Biochemist: What is the target, and where does the binder sit on it?

Structural biologist: It is a protein from Bacteroidales bacterium Barb6XT, annotated as containing a plant O-methyltransferase dimerisation domain; our sequence may be just one domain. The site spans helices and neighbouring loops, mixing charged and hydrophobic side chains. All structures and binding outcomes here are computed, and none is measured.

Biochemist: The target sequence is: MFTEYWKYLTVNAACRLGLFDALKIPMTAKELGGQLNLNERNLTILLKALCSIDFLKYDDSKFSLNEKSTLLTENNPESLKYACMNWAGEH

The starting binder is a nanobody, numbered sequentially along the chain: QVQLQESGGGLVQPGGSLRLSCAASGLTGTVLDASWYRQAPGKERELVATTYINTGRTQYADSVKGRFTISRDNAKNTVSLQMNSLKPEDTAVYYCNLLVRSGYYARSYWGQGTQVTVSS

Predicted complex (target, then binder):
Amino acid sequence: MFTEYWKYLTVNAACRLGLFDALKIPMTAKELGGQLNLNERNLTILLKALCSIDFLKYDDSKFSLNEKSTLLTENNPESLKYACMNWAGEH
Amino acid sequence: QVQLQESGGGLVQPGGSLRLSCAASGLTGTVLDASWYRQAPGKERELVATTYINTGRTQYADSVKGRFTISRDNAKNTVSLQMNSLKPEDTAVYYCNLLVRSGYYARSYWGQGTQVTVSS
Repeated sequence: MFTEYWKYLTVNAACRLGLFDALKIPMTAKELGGQLNLNERNLTILLKALCSIDFLKYDDSKFSLNEKSTLLTENNPESLKYACMNWAGEH
Repeated sequence: QVQLQESGGGLVQPGGSLRLSCAASGLTGTVLDASWYRQAPGKERELVATTYINTGRTQYADSVKGRFTISRDNAKNTVSLQMNSLKPEDTAVYYCNLLVRSGYYARSYWGQGTQVTVSS
């Protein structure tokens, strides 16, 4: 249970930060941190966690979307982004 | 409330040019990126161009590279798309999109779209 809950919170945080929407092309942690105005060290921890649960690809020092995370972008007509974000309620 | 309004669309002959503009009002957060998308009849919406605000980096679809230029004017809260050497296949409704962070949350906002028609 706690292992699955951590995975869900990790994906929810990425959705709320706009991380998947910002990954329009493959990017390094430094590039993405600069574009999202986020601390690179904390972002790298999040990016590695997302890779470990198969929500991002990592290749040649760059992170990119996969089929799962593509479903979490607002541009996707089948997007699940807002369902993911509303799981914990609305702030 | 954030509102986006596109303008500058219209009918143009092949080889012509148009400049699209996207005016934003009601911004209460930080714009992370700005994009233009387009959708032709019967096709899925596709990304045309993006500018990343903090870095100034730009990205273009292969089909428009060298012909289209995305730019922004922060003083007027506008994002523009200069479209040169237009082709019939560029015919579509063009949409402005902003990814805006407010606090810990980011949201995309979309305009209503402006029609671009390239025809003789």

What does Leu32Tyr do?

Structural biologist: The binder's Leu32, in CDR1, rests against target Leu36. The mutant ranks about level with the parent sequence, meaning the best design so far, which is replaced only when a mutant ranks higher. Tyrosine keeps that contact and adds a hydrogen bond to the Leu36 backbone, to no evident benefit.

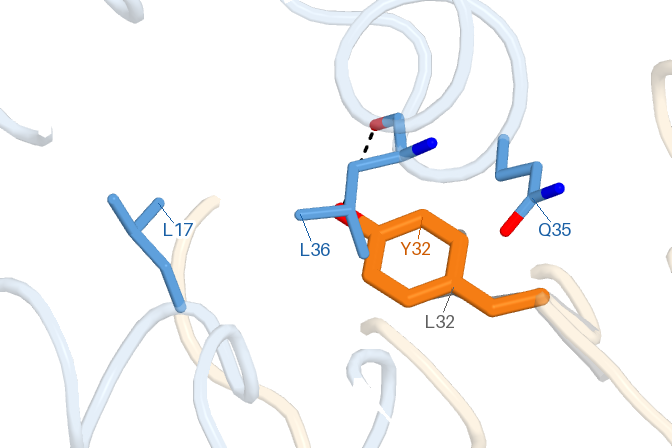
Leu32Tyr near target Gln35 and Leu36, with the old side chain gray, the new one orange and target residues blue. The close-ups each come from a single predicted structure, whose polar contacts are dashed; a bond that most other predictions lack is treated as absent in the text.

Biochemist: And Arg107Ser, in CDR3?

Structural biologist: Arg107 only grazes target Tyr82, and the ranking is essentially unchanged. Serine brushes target Glu74 instead, so one marginal contact seems to replace another.

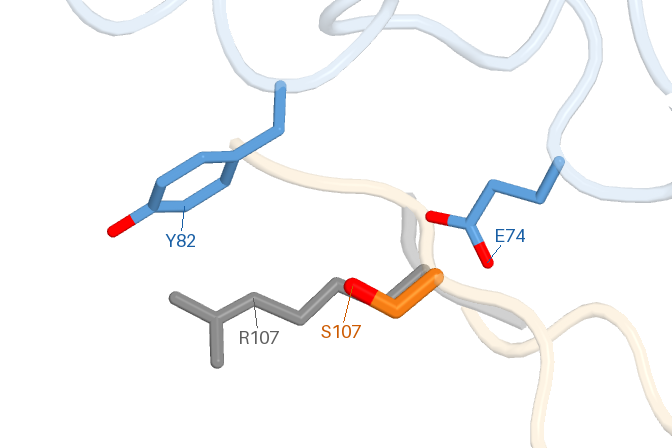
Arg107Ser with target Glu74 and Tyr82.

Biochemist: What about its neighbour, with Ser108Val?

Structural biologist: Ser108 lies against target Glu74 and hydrogen-bonds to it through its own backbone. This mutant is neither a better nor a poorer predicted binder. Valine keeps both interactions and reaches target Asp21, while binder Thr55 picks up target Gln35. The serine hydroxyl appears dispensable.

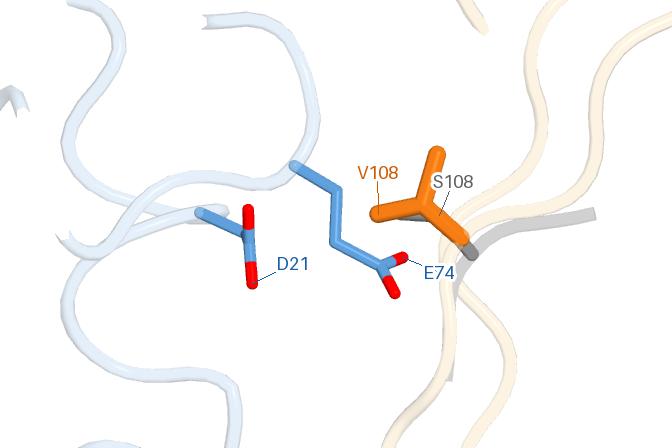
Ser108Val with target Asp21 and Glu74.

Biochemist: How does Leu32Gln + Asn54Gly fare?

Structural biologist: Leu32 contacts target Leu36, and Asn54, in CDR2, hydrogen-bonds to the backbone of target Gly34. The pair ranks lower, with no reliable bound structure. Glutamine makes a hydrophobic contact polar and glycine removes a hydrogen-bonding side chain; either could be responsible.

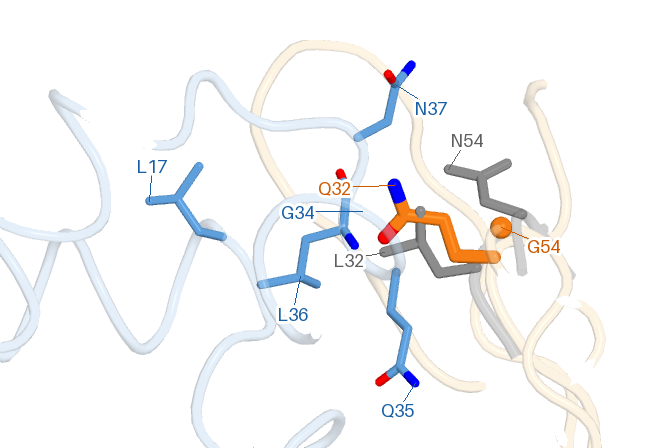
Leu32Gln + Asn54Gly laid onto the earlier design's pose, near target Gly34, Gln35 and Leu36.

Biochemist: What happens with Tyr52Phe + Tyr105Glu?

Structural biologist: In CDR2, Tyr52 hydrogen-bonds to the backbone of target Ala22 and lies against Met27 and Gln35. In CDR3, Tyr105 leans on target Arg16. The mutant is a better predicted binder and becomes the parent sequence. Phe52 gives up the hydrogen bond but adds target Ile25 to its contacts, while Glu105 stays against Arg16 and forms a salt bridge with it. A nonpolar ring suits isoleucine and methionine, and an acid suits arginine, but the two contributions cannot be separated.

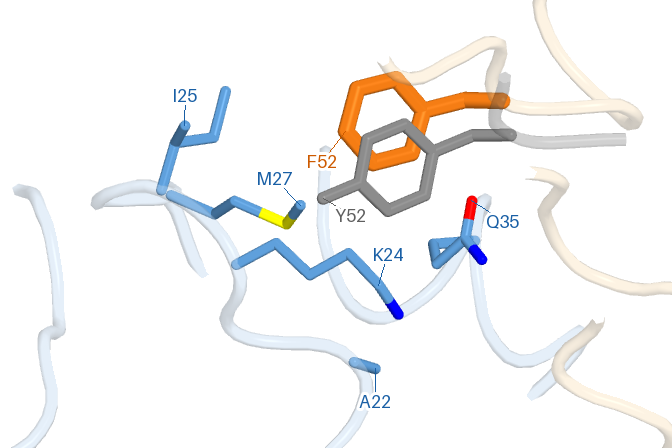
Tyr52Phe with target Ala22, Ile25, Met27 and Gln35.

Biochemist: Does Val100Ile change anything?

Structural biologist: Val100, in CDR3, has no persistent contact with the target. The mutant ranks about the same. Isoleucine makes none either, so its extra carbon presumably has nothing to meet there.

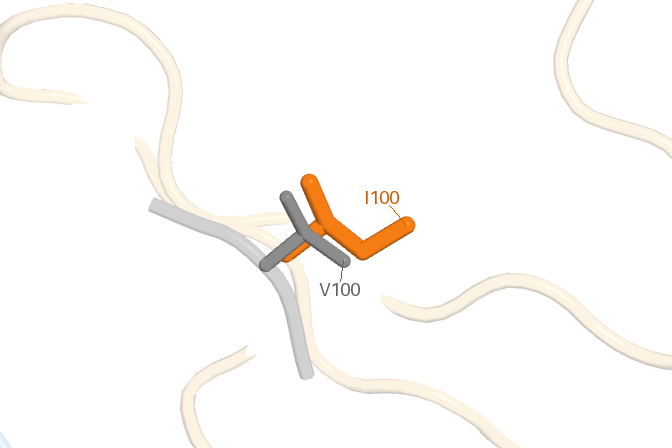
Val100Ile, with no target residue close enough to be drawn.

Biochemist: And Asp33Gln + Arg107Pro?

Structural biologist: Asp33, in CDR1, forms a salt bridge with target Lys24 and a hydrogen bond with target Gln35. In this parent sequence, Arg107 hydrogen-bonds to target Tyr82. The result is a far poorer predicted binder, and its placement is uncertain. Glutamine cannot supply the charge that pairs with lysine, and proline may distort CDR3. Serine was tolerated at 107 earlier, but that does not clear proline.

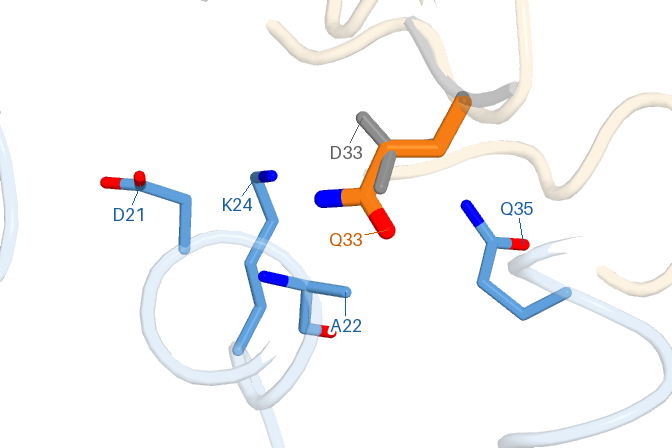
Asp33Gln laid onto the earlier design's pose, near target Lys24 and Gln35.

Biochemist: What comes of Gln59Val + Leu99Tyr?

Structural biologist: Gln59, in CDR2, touches target Ile25, and Leu99, in CDR3, sits on target Asp21 and Ala22. Together the edits rank far lower, and no dependable pose emerges. Tyrosine may be too large for the leucine's space, or valine too short to reach Ile25.

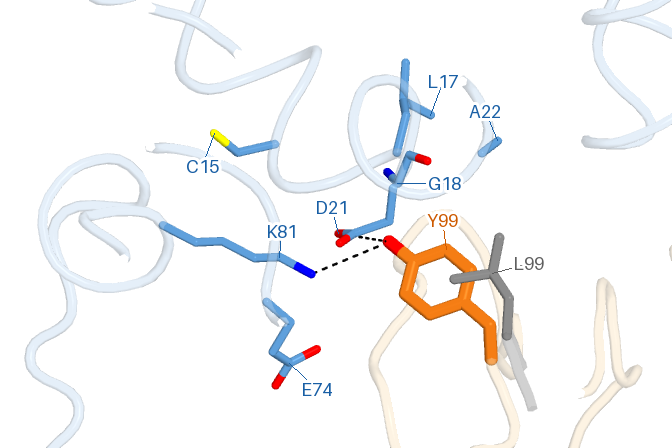
Leu99Tyr with target Gly18, Asp21 and Ala22.

Biochemist: How about Leu32Gln + Glu105Ile?

Structural biologist: Leu32 meets target Leu36, while Glu105 lies along target Arg16 and pairs with its charge. This is a much poorer predicted binder, without a trustworthy pose. Isoleucine cannot form the salt bridge, and glutamine is a poor chemical match for leucine. Both mutants carrying Gln32 rank lower, though each has another edit that could explain it.

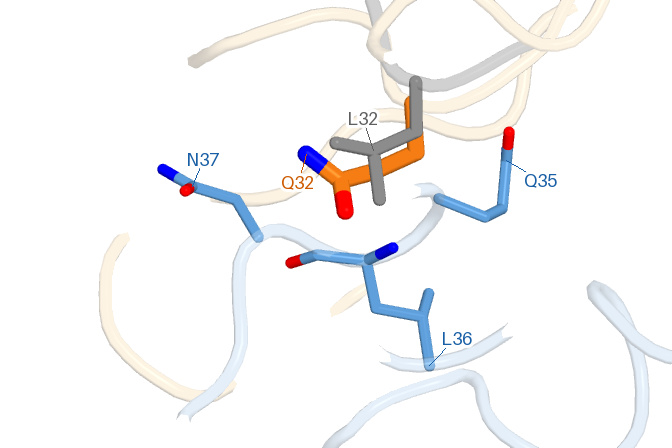
Leu32Gln near target Gln35, Leu36 and Asn37.

Biochemist: And Leu32Ile on its own?

Structural biologist: The contact at stake is again with target Leu36. The ranking holds steady. Isoleucine preserves that contact, probably because it is similarly sized and hydrophobic; elsewhere, binder Ser108 gains a hydrogen bond to target Glu74.

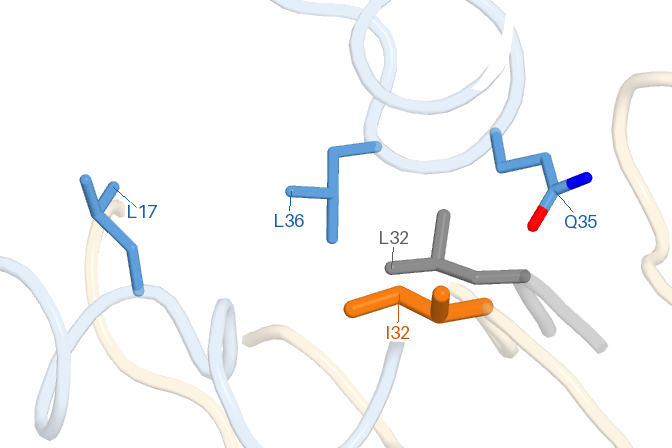
Leu32Ile with target Leu17 and Leu36.

Biochemist: What does Ala106Ile do?

Structural biologist: Ala106, in CDR3, makes a backbone-to-backbone hydrogen bond with target Arg16. The mutant ranks lower. Isoleucine touches target Leu17 and Gly18, and binder Tyr37 gains a hydrogen bond to target Asn75, but the backbone bond disappears and Glu105 no longer lies snugly against Arg16. The bulkier side chain probably shifts the loop.

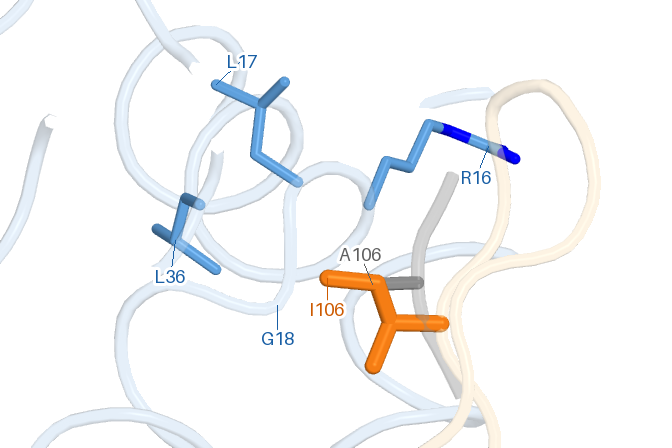
Ala106Ile with target Arg16, Leu17 and Gly18.

Biochemist: What about Leu32His?

Structural biologist: Leu32 has its nonpolar contact with target Leu36, and replacing it gives a poorer predicted binder that cannot be placed with confidence. Since tyrosine was tolerated, a ring as such is unlikely to be the problem. Histidine's smaller, more polar ring may offer Leu36 too little hydrophobic surface.

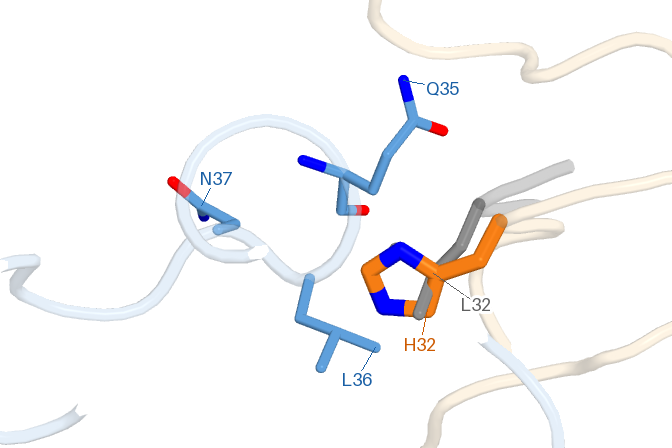
Leu32His near target Gln35, Leu36 and Asn37.

Biochemist: And Ala106Phe + Ser108Arg?

Structural biologist: Ala106 has its backbone bond to target Arg16, and Ser108 sits against target Glu74. The mutant ranks far below the parent sequence, with no convincing pose. Crowding at 106 would fit the isoleucine result, but the long arginine could also interfere, despite the acidic target residues nearby.

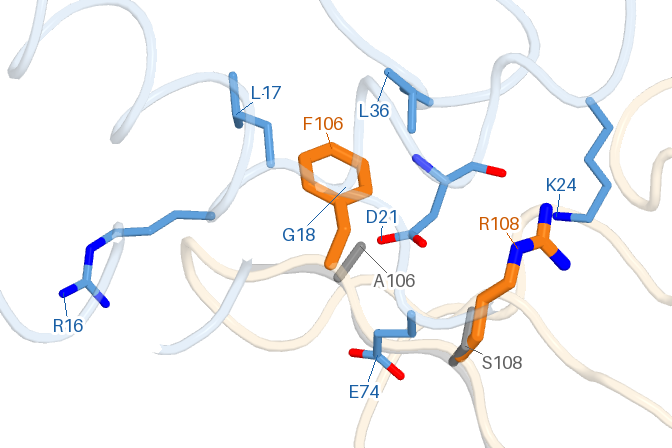
Ala106Phe + Ser108Arg laid onto the earlier design's pose, near target Arg16, Asp21 and Glu74.

Biochemist: How does Ser35Ala fare?

Structural biologist: The binder's Ser35, in CDR1, makes only glancing contact with target Lys24. The mutant ranks higher and takes over as the parent sequence. Alanine now nestles against that lysine. Lysine has a long hydrocarbon stem beneath its charged tip, which plausibly suits a methyl group better than a hydroxyl.

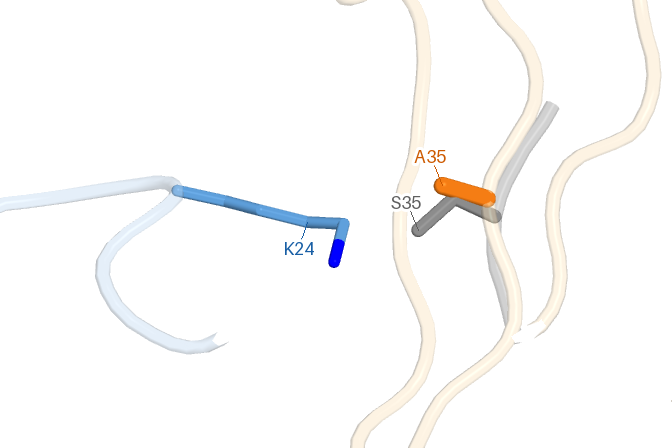
Ser35Ala with target Lys24.

Biochemist: What happens with Thr55Ile?

Structural biologist: Thr55, in CDR2, rests on target Gly34. This edit yields a better predicted binder and is carried forward. Isoleucine keeps Gly34 and also reaches target Glu31. Glycine leaves the helix surface open, and a longer nonpolar side chain probably covers it more fully.

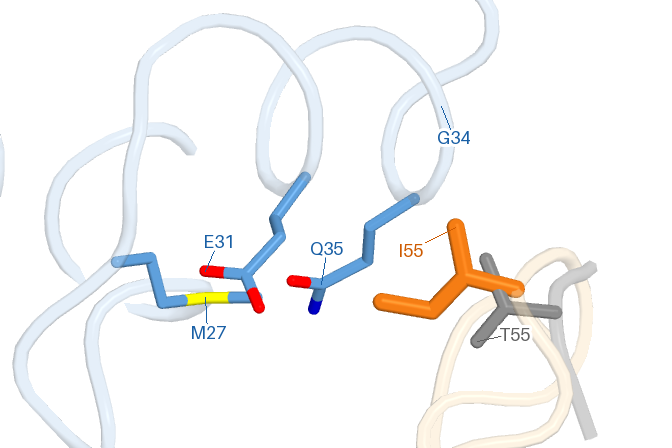
Thr55Ile with target Glu31 and Gly34.

Biochemist: And Phe52Trp?

Structural biologist: Phe52 lies against target Ile25, Met27 and Gln35. With tryptophan, the design ranks lower. Those contacts persist, the hydrogen bond to the target's Ala22 backbone returns, and the backbone of binder Leu32 gains one to target Gln35. The contacts do not explain the drop, though the larger ring may fit less comfortably.

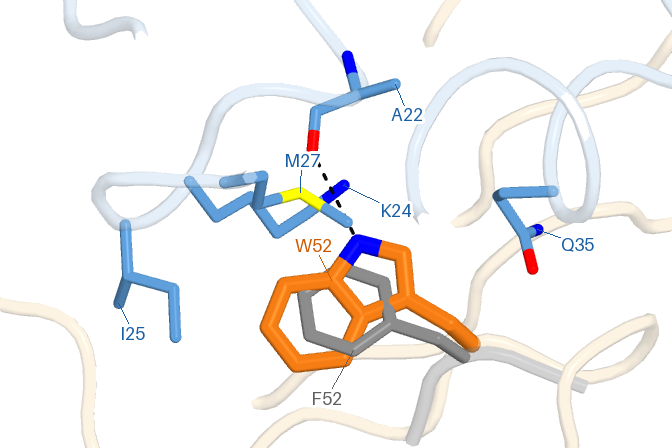
Phe52Trp with target Ala22, Ile25, Met27 and Gln35.

Biochemist: What does Leu99Val do?

Structural biologist: Leu99 covers target Asp21 and Ala22. The mutant is a poorer predicted binder. Valine only skims target Asp21 and Lys24, though the backbone of binder Leu32 again gains a hydrogen bond to target Gln35. The shorter side chain probably leaves a gap that leucine fills.

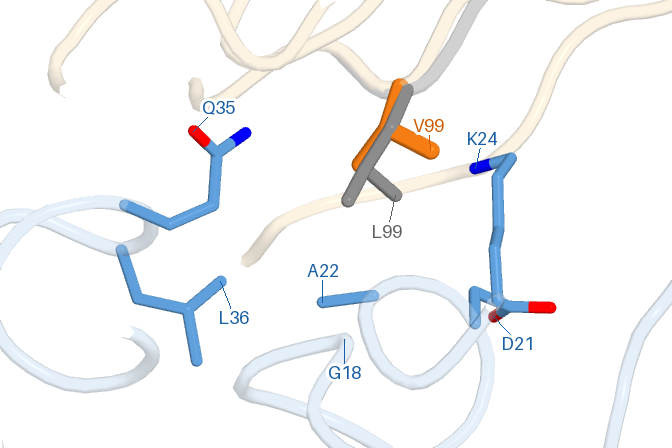
Leu99Val with target Asp21, Ala22 and Lys24.

Biochemist: And Tyr104Thr?

Structural biologist: Tyr104, in CDR3, lightly brushes target Arg16 and Leu17. The two designs rank about equally. Threonine's contacts are just as faint, suggesting that this side chain contributes little.

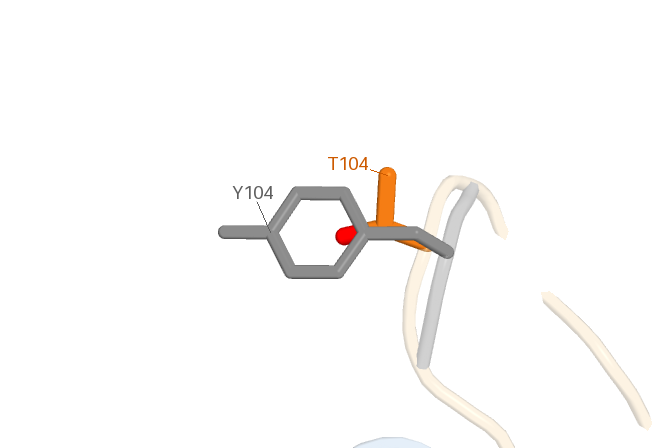
Tyr104Thr, with no target residue close enough to be drawn.

Biochemist: Which design is best overall?

Structural biologist: The one carrying Ser35Ala + Tyr52Phe + Thr55Ile + Tyr105Glu. It ranks far higher than the start, although its predicted interface is only moderately confident.

Its sequence is: QVQLQESGGGLVQPGGSLRLSCAASGLTGTVLDAAWYRQAPGKERELVATTFINIGRTQYADSVKGRFTISRDNAKNTVSLQMNSLKPEDTAVYYCNLLVRSGYEARSYWGQGTQVTVSS

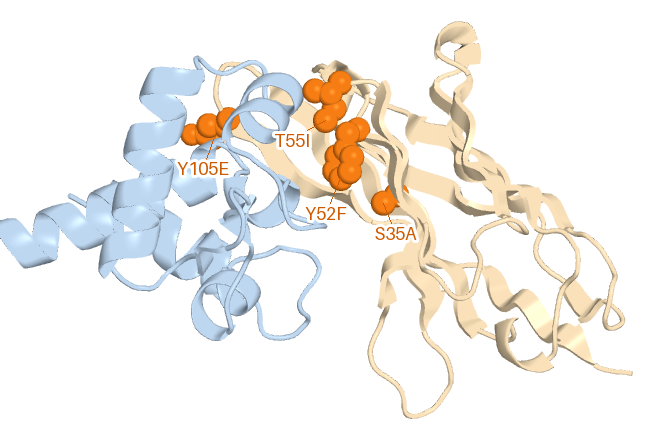
The final complex, with the target pale blue, the binder pale orange and side chains that differ from the start as orange spheres.

Biochemist: So what does this target want from a binder?

Structural biologist: The predictions favor close nonpolar packing framed by complementary charges. Target Lys24 is surrounded by the binder's acidic Asp33, small Ala35, and framework Tyr37 and Leu47. Phe52 covers target Ile25 and Met27, Ile55 covers target Glu31 and Gly34, and Leu99 fits over target Asp21 and Ala22. Facing target Leu36, position 32 accepts leucine, isoleucine or tyrosine.

In CDR3, the favored design pairs Glu105 with target Arg16 and keeps a small alanine at 106, preserving the backbone bond. Binder Arg57 and Arg107 pair with target Glu31 and Glu74, respectively, though none of the salt bridges is shown to be essential on its own. Positions 100 and 104 look permissive, on one edit each.

The predictions disfavor histidine at 32, tryptophan at 52, valine at 99 and bulk at 106. Glutamine at 32 and losing the acid at 33 or 105 are suspect too, but appear only in paired edits. An added hydrogen bond does not by itself make a better predicted binder here; fit seems to matter more.